How can a small protein cover a run of greasy side chains on β-strands while also satisfying the charged residues around them? That is the problem posed by this site on a DUF3108 domain-containing protein from Hyphomonadaceae. All structures and binding outcomes here come from a model, and none is a measurement.

Target sequence: MKTQLKFAAAGAILAFAPTVVADTATTNGSDALIWQPSNGEVLDFLVLRQGNEFGYHTVTFETSGDQLRVENDIELEVKAGPFTLFYYGHESDEVWEDGELLSMTGETRKDGDDFTLSAMRENGELSVQGTNFSGNVRADIIPSSHWNVREVQSNQILSSEDGQLLDVAVEHLGQEEIEAGGETIVADRYRLQSDLTVDLWYDETGRWVKCVFEARGQSIEYVLQ

Starting minibinder, 63 residues: MKYKFKSIEELLKVLEELEKEYRLFEENKDEDDGYGFPDFSINYSQYQEIKKEIEEGLKEMLK

Computed backbone of the complex, before any changes:
Amino acid sequence: MKTQLKFAAAGAILAFAPTVVADTATTNGSDALIWQPSNGEVLDFLVLRQGNEFGYHTVTFETSGDQLRVENDIELEVKAGPFTLFYYGHESDEVWEDGELLSMTGETRKDGDDFTLSAMRENGELSVQGTNFSGNVRADIIPSSHWNVREVQSNQILSSEDGQLLDVAVEHLGQEEIEAGGETIVADRYRLQSDLTVDLWYDETGRWVKCVFEARGQSIEYVLQ
Amino acid sequence: MKYKFKSIEELLKVLEELEKEYRLFEENKDEDDGYGFPDFSINYSQYQEIKKEIEEGLKEMLK
Repeated sequence: MKTQLKFAAAGAILAFAPTVVADTATTNGSDALIWQPSNGEVLDFLVLRQGNEFGYHTVTFETSGDQLRVENDIELEVKAGPFTLFYYGHESDEVWEDGELLSMTGETRKDGDDFTLSAMRENGELSVQGTNFSGNVRADIIPSSHWNVREVQSNQILSSEDGQLLDVAVEHLGQEEIEAGGETIVADRYRLQSDLTVDLWYDETGRWVKCVFEARGQSIEYVLQ
Repeated sequence: MKYKFKSIEELLKVLEELEKEYRLFEENKDEDDGYGFPDFSINYSQYQEIKKEIEEGLKEMLK
């Protein structure tokens, strides 16, 4: 006689048990973090693969009036002596106004393949022309360049390589002490899940300070210089 | 243009590095990693070409 009553009560109570997890969701923490880079600021990451030098990822910021310009420069390489076994190169320029992307251009070389992206604000939307997507998207979309902490507040982002729209799920994993810039600092760790799972750390001001992911069994780590 | 090894020691170190990278590729080639950096390694065709160049270099150094 108690089976039907337990079934209904247990289902409802257990279904709402994750509300404690929802209270720690990214909306409260992420909405409070807005990072404003200083003019001339540089994020200079050494990129390691399996603990060895893989390349670099550099982000440069310039402010002018109400605009922020962001330059991204990435180069990753696997070598055996003089022989290049893998190459990835990416350069992009972003212009932001009032916290929204105004324009973006990018070029990517991945082994023998080239990818491009051009995006421009038009008529209250972002007009995108990329290798793997062309169309209009919402004006407040965040590209996958990681420096903007609003990326971890998103459920869809714009690929900086080719303009594809990437569906993402973000989990806030909590605060940690990490090594960055030769110092021990406190940062919030986020796990961004799409086709690839990427962990991103932002310090208490919202500045991007670390990145870790695993690809094809290989650990990739960004070390802020 | 063919790379010219300066010593057998250099050649053997390069060959060891090549084999290590190819093994990493072989052990992980079936994993899905879909975001931006799917393959951080050499494919089989590149591996064979580079290995052949190293082997030819070794033959020249030994006589």

The binder meets the site with two helices and the long loop between them. The helices lie against the target's segment from V78 to L85, while the loop reaches toward target F54, F213, K110 and R216. Each round is compared with the running best, initially the starting design.

Round 1. Binder V14, in helix 1, rests against target A80, G81, P82 and F83. If V14M were the only difference from the running best, would predicted binding remain the same?

Result: No, it would decrease sharply, so V14 stays. The model cannot place the binder with confidence. Methionine is also hydrophobic, but may be too long to fit against this turn.

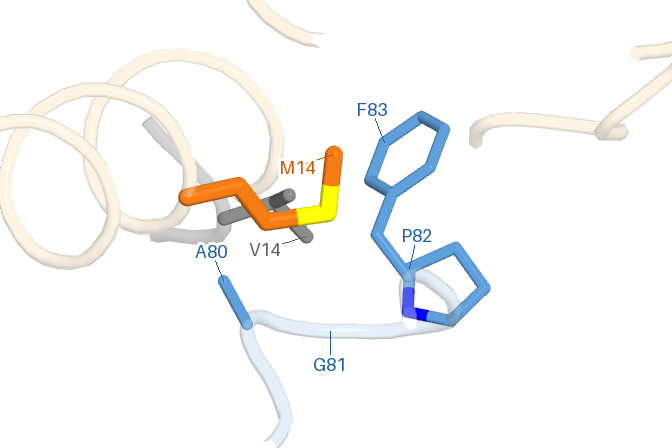
V14M beside target A80, G81, P82 and F83, with the old side chain gray, the new one orange and target residues blue. These views use one predicted model apiece and draw its polar contacts as dashes; a bond that most other predictions lack is treated as absent in the text.

Round 2. In the binder's loop, F40 nestles among target F54, F86, F213, A215 and I220. If we make F40H, do we lose predicted affinity?

Result: Yes, it falls, and the replacement is dropped. Histidine holds no steady contact with the target, probably because its polar ring is costly to bury among these hydrophobic groups.

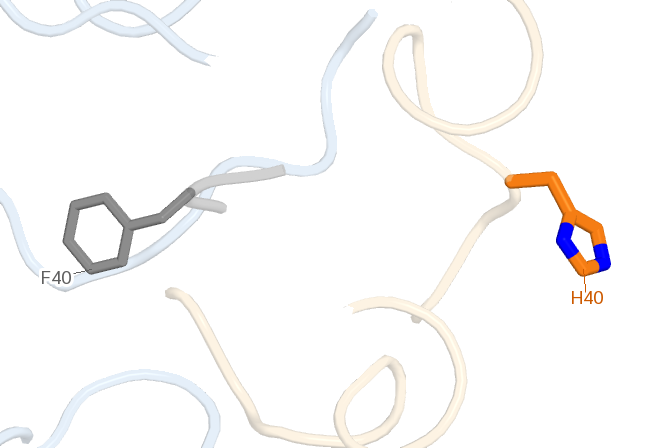
F40H, with the old binder laid onto the new pose and no target residue near enough to draw.

Round 3. Along helix 1, V14 touches target A80 through F83, E21 pairs with target R49 and lies against V78 and L85, and N28 hydrogen-bonds to the backbone of target R216. What is the expected binding outcome of V14I, E21I and N28D together?

Result: Probably much diminished binding, and none is kept. No reliable pose emerges. Isoleucine cannot form E21's salt bridge, aspartate lacks asparagine's hydrogen-bond donor, and position 14 gets bulkier; any of these could be responsible.

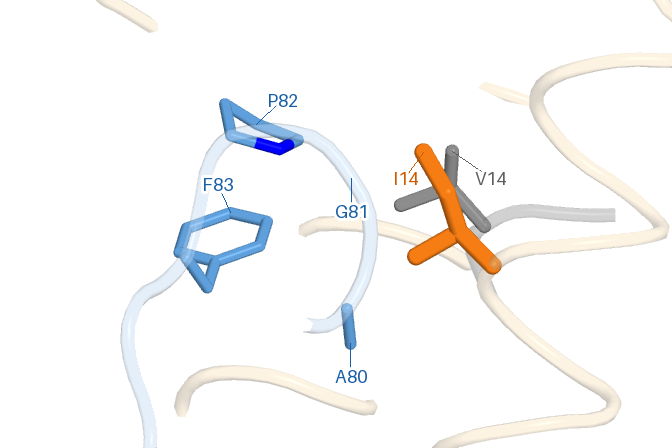
V14I beside target A80, G81, P82 and F83.

Round 4. The binder's loop residue S41 only grazes target L85 and F86. Does S41L make the modelled association less stable?

Result: No, stability is about the same, and the running best stands. Leucine reaches target R216, but binder Y35, F37 and I54 lose contact with target L166, F213 and F83, respectively. The gain and losses may cancel.

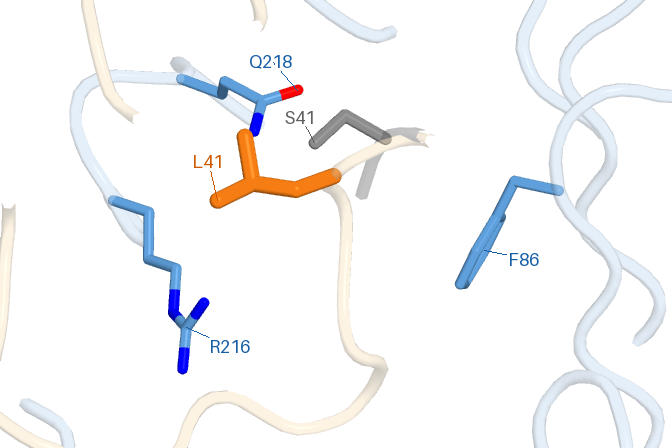
S41L with target F86, R216 and Q218.

Round 5. Binder F40 sits in the hydrophobic patch around target F54, F86 and F213. If F40I were made, would predicted binding suffer?

Result: No, it would hold about steady, and F40 remains. Isoleucine keeps target F54, F86 and I220 and trades F213 and A215 for Q218, while binder Q46 gains a hydrogen bond to the backbone of target T84. Set beside histidine, this suggests that hydrophobicity matters more here than a ring.

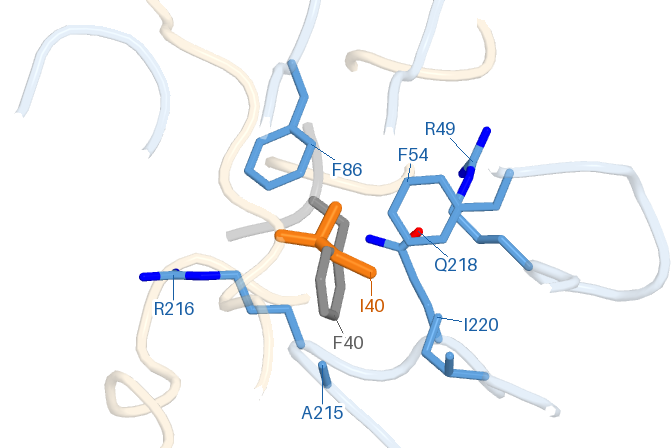
F40I among target F54, F86, A215, Q218 and I220.

Round 6. Binder L18, in helix 1, leans on target L85. If L18Q were the only change, would predicted binding remain the same?

Result: No, it would drop steeply, so L18 stays. The binder has no dependable placement. A likely reason is that a polar amide makes a poor partner for the target's leucine.

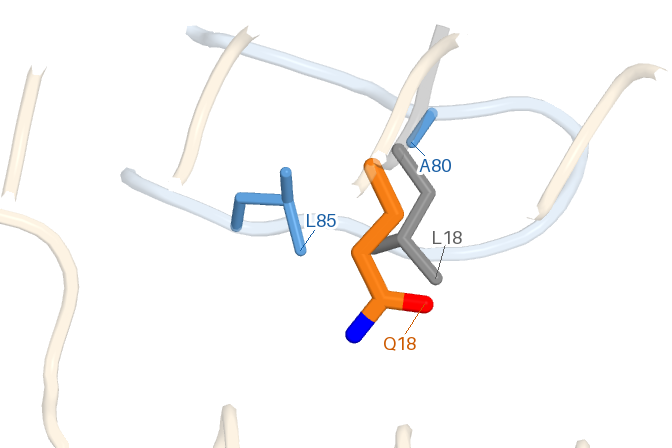
L18Q with target A80 and L85.

Round 7. Near the binder's N-terminus, Y3 touches target P82 and F83. In helix 1, E17 touches target A80 and hydrogen-bonds to the G81 backbone, while L24 just brushes target R49 and Q218. If we make Y3F, E17V and L24F, do we lose predicted affinity?

Result: Yes, it falls a long way, and all are discarded. F3 keeps the tyrosine's contacts and F24 meets target Q218, but V17 retains only target A80. Binder F5 also leaves target F83, and V14 leaves target G81 and P82. The missing hydrogen bond may loosen the hold on this turn, though E17V is not tested alone.

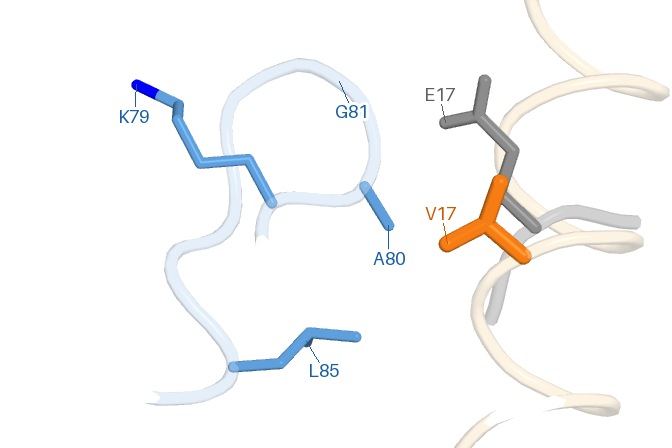
E17V with target K79, A80, G81 and L85.

Round 8. In the binder's loop, E31 touches target R216 and hydrogen-bonds to it through the backbone, P38 rests on target K110, and S41 skims target L85 and F86. What is the expected binding outcome of E31D, P38Y and S41L?

Result: Probably improved binding, and this becomes the running best. Y38 hydrogen-bonds to target H146 and lies against L196, V198 and F213. D31 keeps the backbone bond, and L41 meets target R216 and Q218. Tyrosine plausibly suits a greasy surface with a polar partner nearby. S41L alone changes little, but the credit cannot be assigned to any single replacement.

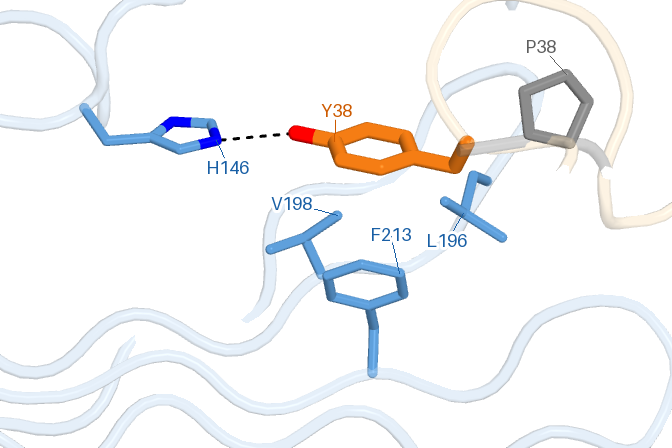
P38Y with target H146, L196, V198 and F213, the old binder laid onto the new pose.

Round 9. Further along the binder's loop, I42 now touches target V78 and L85. Does I42P make the modelled association less stable?

Result: Yes, it becomes less stable, and I42 stays. Proline keeps target L85 but misses V78, and binder Y38 loses target V198. Its shorter reach and constrained backbone may both disturb the loop's fit.

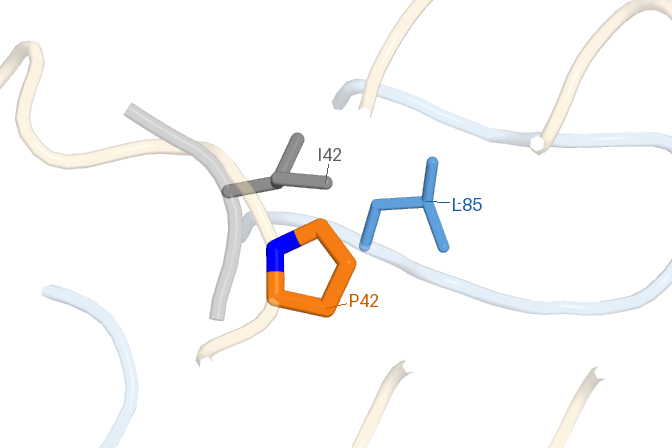
I42P with target L85, the old binder laid onto the new pose.

Round 10. Binder E53, in helix 2, lies against target F83. If E53D were made, would predicted binding suffer?

Result: Yes, it would suffer badly, so E53 stays. The model finds no convincing pose. Aspartate keeps the charge but has one less methylene to lay against the ring and favors helices less, either of which could matter.

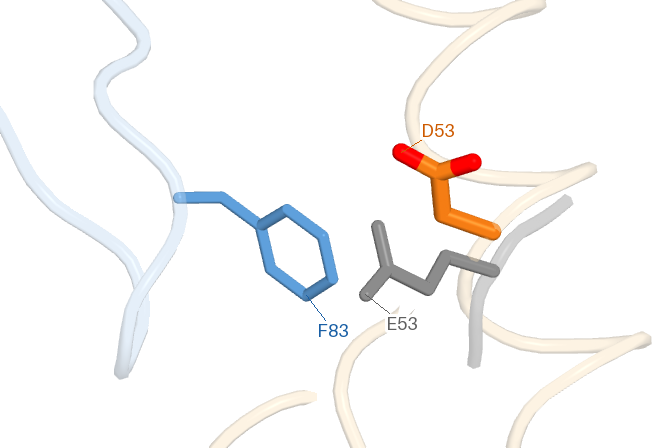
E53D beside target F83.

Round 11. Binder Y38 bonds to target H146 and covers L196, V198 and F213. If Y38I were the only difference, would predicted binding remain the same?

Result: No, it would decrease, and Y38 is retained. Isoleucine keeps target F213 but otherwise shifts to F54, L76 and F86. The H146 bond disappears, as does binder D31's bond to target R216. Hydrophobicity alone seems a poor substitute for tyrosine's reach and hydroxyl.

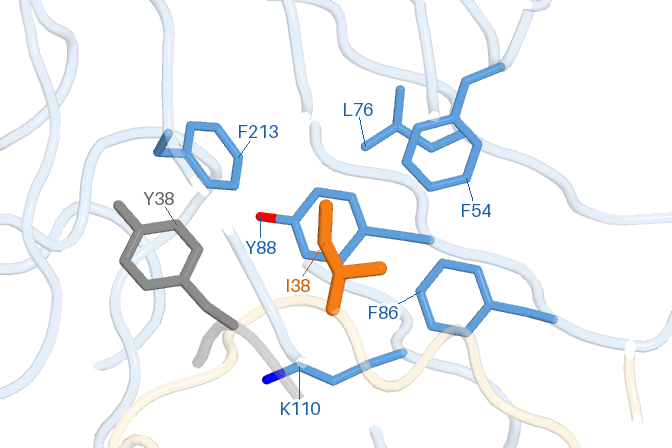
Y38I with target F54, L76, F86 and F213, the old binder laid onto the new pose.

Round 12. Binder I50, in helix 2, contacts target F83 and L85. If we make I50A, do we lose predicted affinity?

Result: No, we gain it, and I50A joins the running best. Alanine touches only target F83. Elsewhere, binder V14 trades target A80 for P82, Y35 reaches target A215, and the F40 backbone bonds to target Q218. The smaller side chain may let the rest of the binder settle more comfortably.

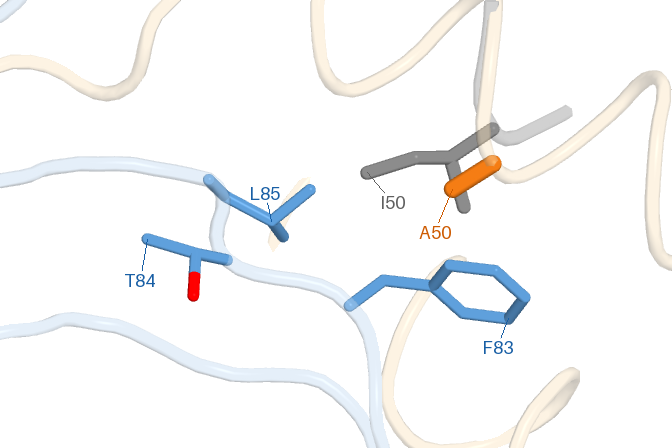
I50A with target F83, T84 and L85.

Round 13. Binder N28 hydrogen-bonds with target R216, I42 touches target V78 and L85, and I54, in helix 2, touches target F83. What is the expected binding outcome of N28Y, I42P and I54L?

Result: Probably greatly diminished binding, and none carries forward. Y28 lies against target R216 and G217 without the hydrogen bonds, P42 again misses target V78, and L54 keeps target F83. Proline is already unfavorable in round 9, and the lost bonds may add to its cost.

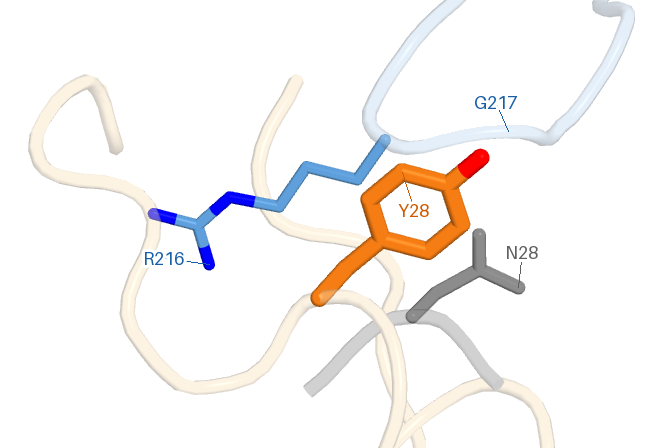
N28Y with target R216 and G217.

Round 14. The binder's loop residue G36 now only brushes target K110 and D195. Binder Q46, in helix 2, rests on target L85, which binder Y47 scarcely reaches. Do G36S, Q46N and Y47L make the modelled association less stable?

Result: Yes, far less stable, so the running best stands. S36 adds no firm contact. N46 and L47 both touch target L85, N46 bonds to its backbone, and binder N43 bonds to target D111. However, binder Y35 loses target A215 and R216, and F37 loses target F115. These losses in the loop may outweigh the new bonds.

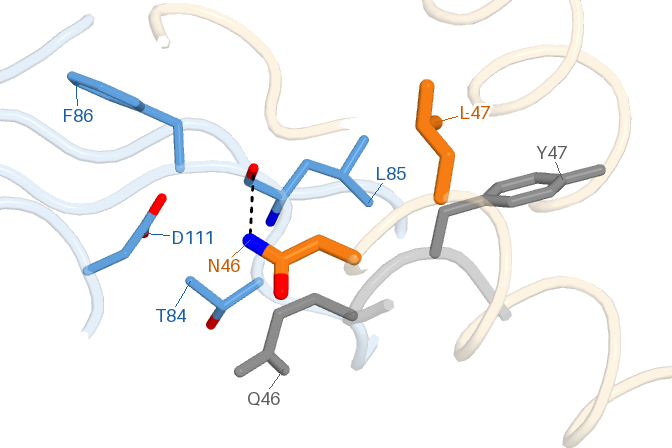
Q46N and Y47L with target T84, L85, F86 and D111.

Round 15. Binder Q46 still rests on target L85. If Q46N were made alone, would predicted binding suffer?

Result: Yes, severely, and Q46 stays. The new bonds to target L85 and D111 recur, but binder Y35 loses its backbone bond with target D195, and F37 loses target F115 and D162. The shorter amide may make its bond by pulling the loop out of place. Q46N could therefore account for round 14, though that does not clear its companions.

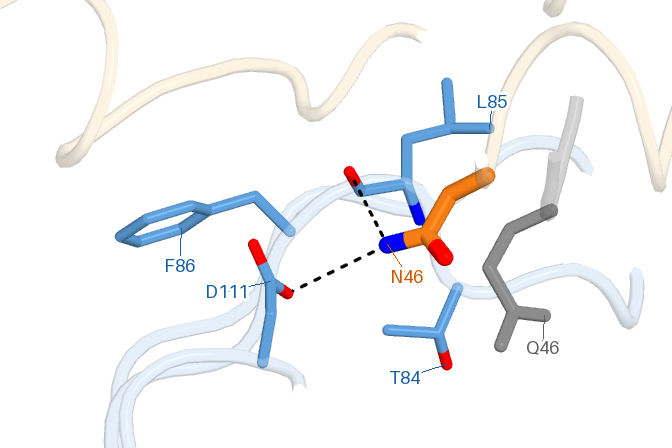
Q46N with target T84, L85, F86 and D111.

Round 16. Binder G36 makes only glancing contact with target K110 and D195. If G36Y were the only change, would predicted binding remain the same?

Result: No, it would decrease greatly, and G36 stays. Tyrosine finds no lasting partner, while binder Y35 loses target D195 and A215, and the N28 backbone loses its bond to target R216. The loop may need glycine's small size or backbone freedom.

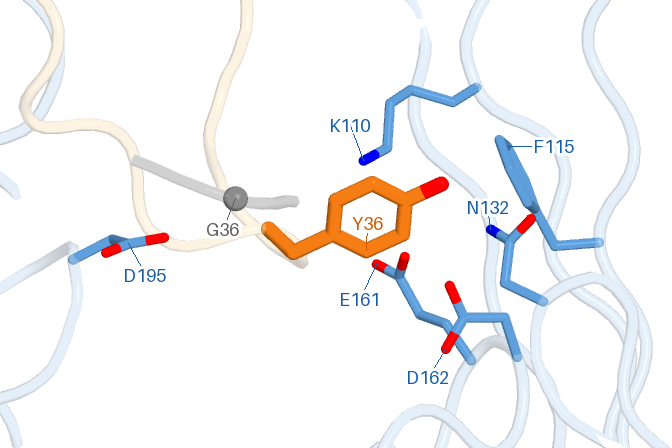
G36Y with target K110, F115, E161, D162 and D195.

The best design overall comes from round 12. It carries E31D, P38Y, S41L and I50A, has a confidently modelled interface, and is predicted to bind far better than the start.

Final sequence: MKYKFKSIEELLKVLEELEKEYRLFEENKDDDDGYGFYDFLINYSQYQEAKKEIEEGLKEMLK

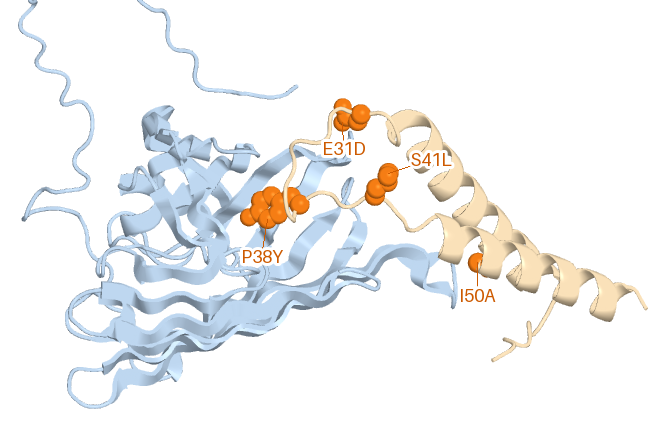
The whole final complex, target pale blue and binder pale orange, with side chains that differ from the start as orange spheres.

The predictions favor a close, largely nonpolar fit around target A80 through L85. On the binder, that means compact V14, hydrophobic L18 and I42, small A50, and the full length of Q46 and E53. In the loop, they favor a hydrophobic residue at 40, either phenylalanine or isoleucine, against target F54, F86 and I220, and a tyrosine at 38 that covers target L196, V198 and F213 while bonding to H146.

The favored design also keeps polar links: binder E17 to the target's G81 backbone, E21 to target R49, N28 and D39 to target R216, and the Y35 backbone to target D195. Their separate contributions are untested.

The predictions argue against polar replacements at binder positions 18 and 40, extra bulk at 14 and 36, proline at 42, and shortening 46 or 53. Even a new hydrogen bond can accompany weaker predicted binding when the loop gives up contacts elsewhere.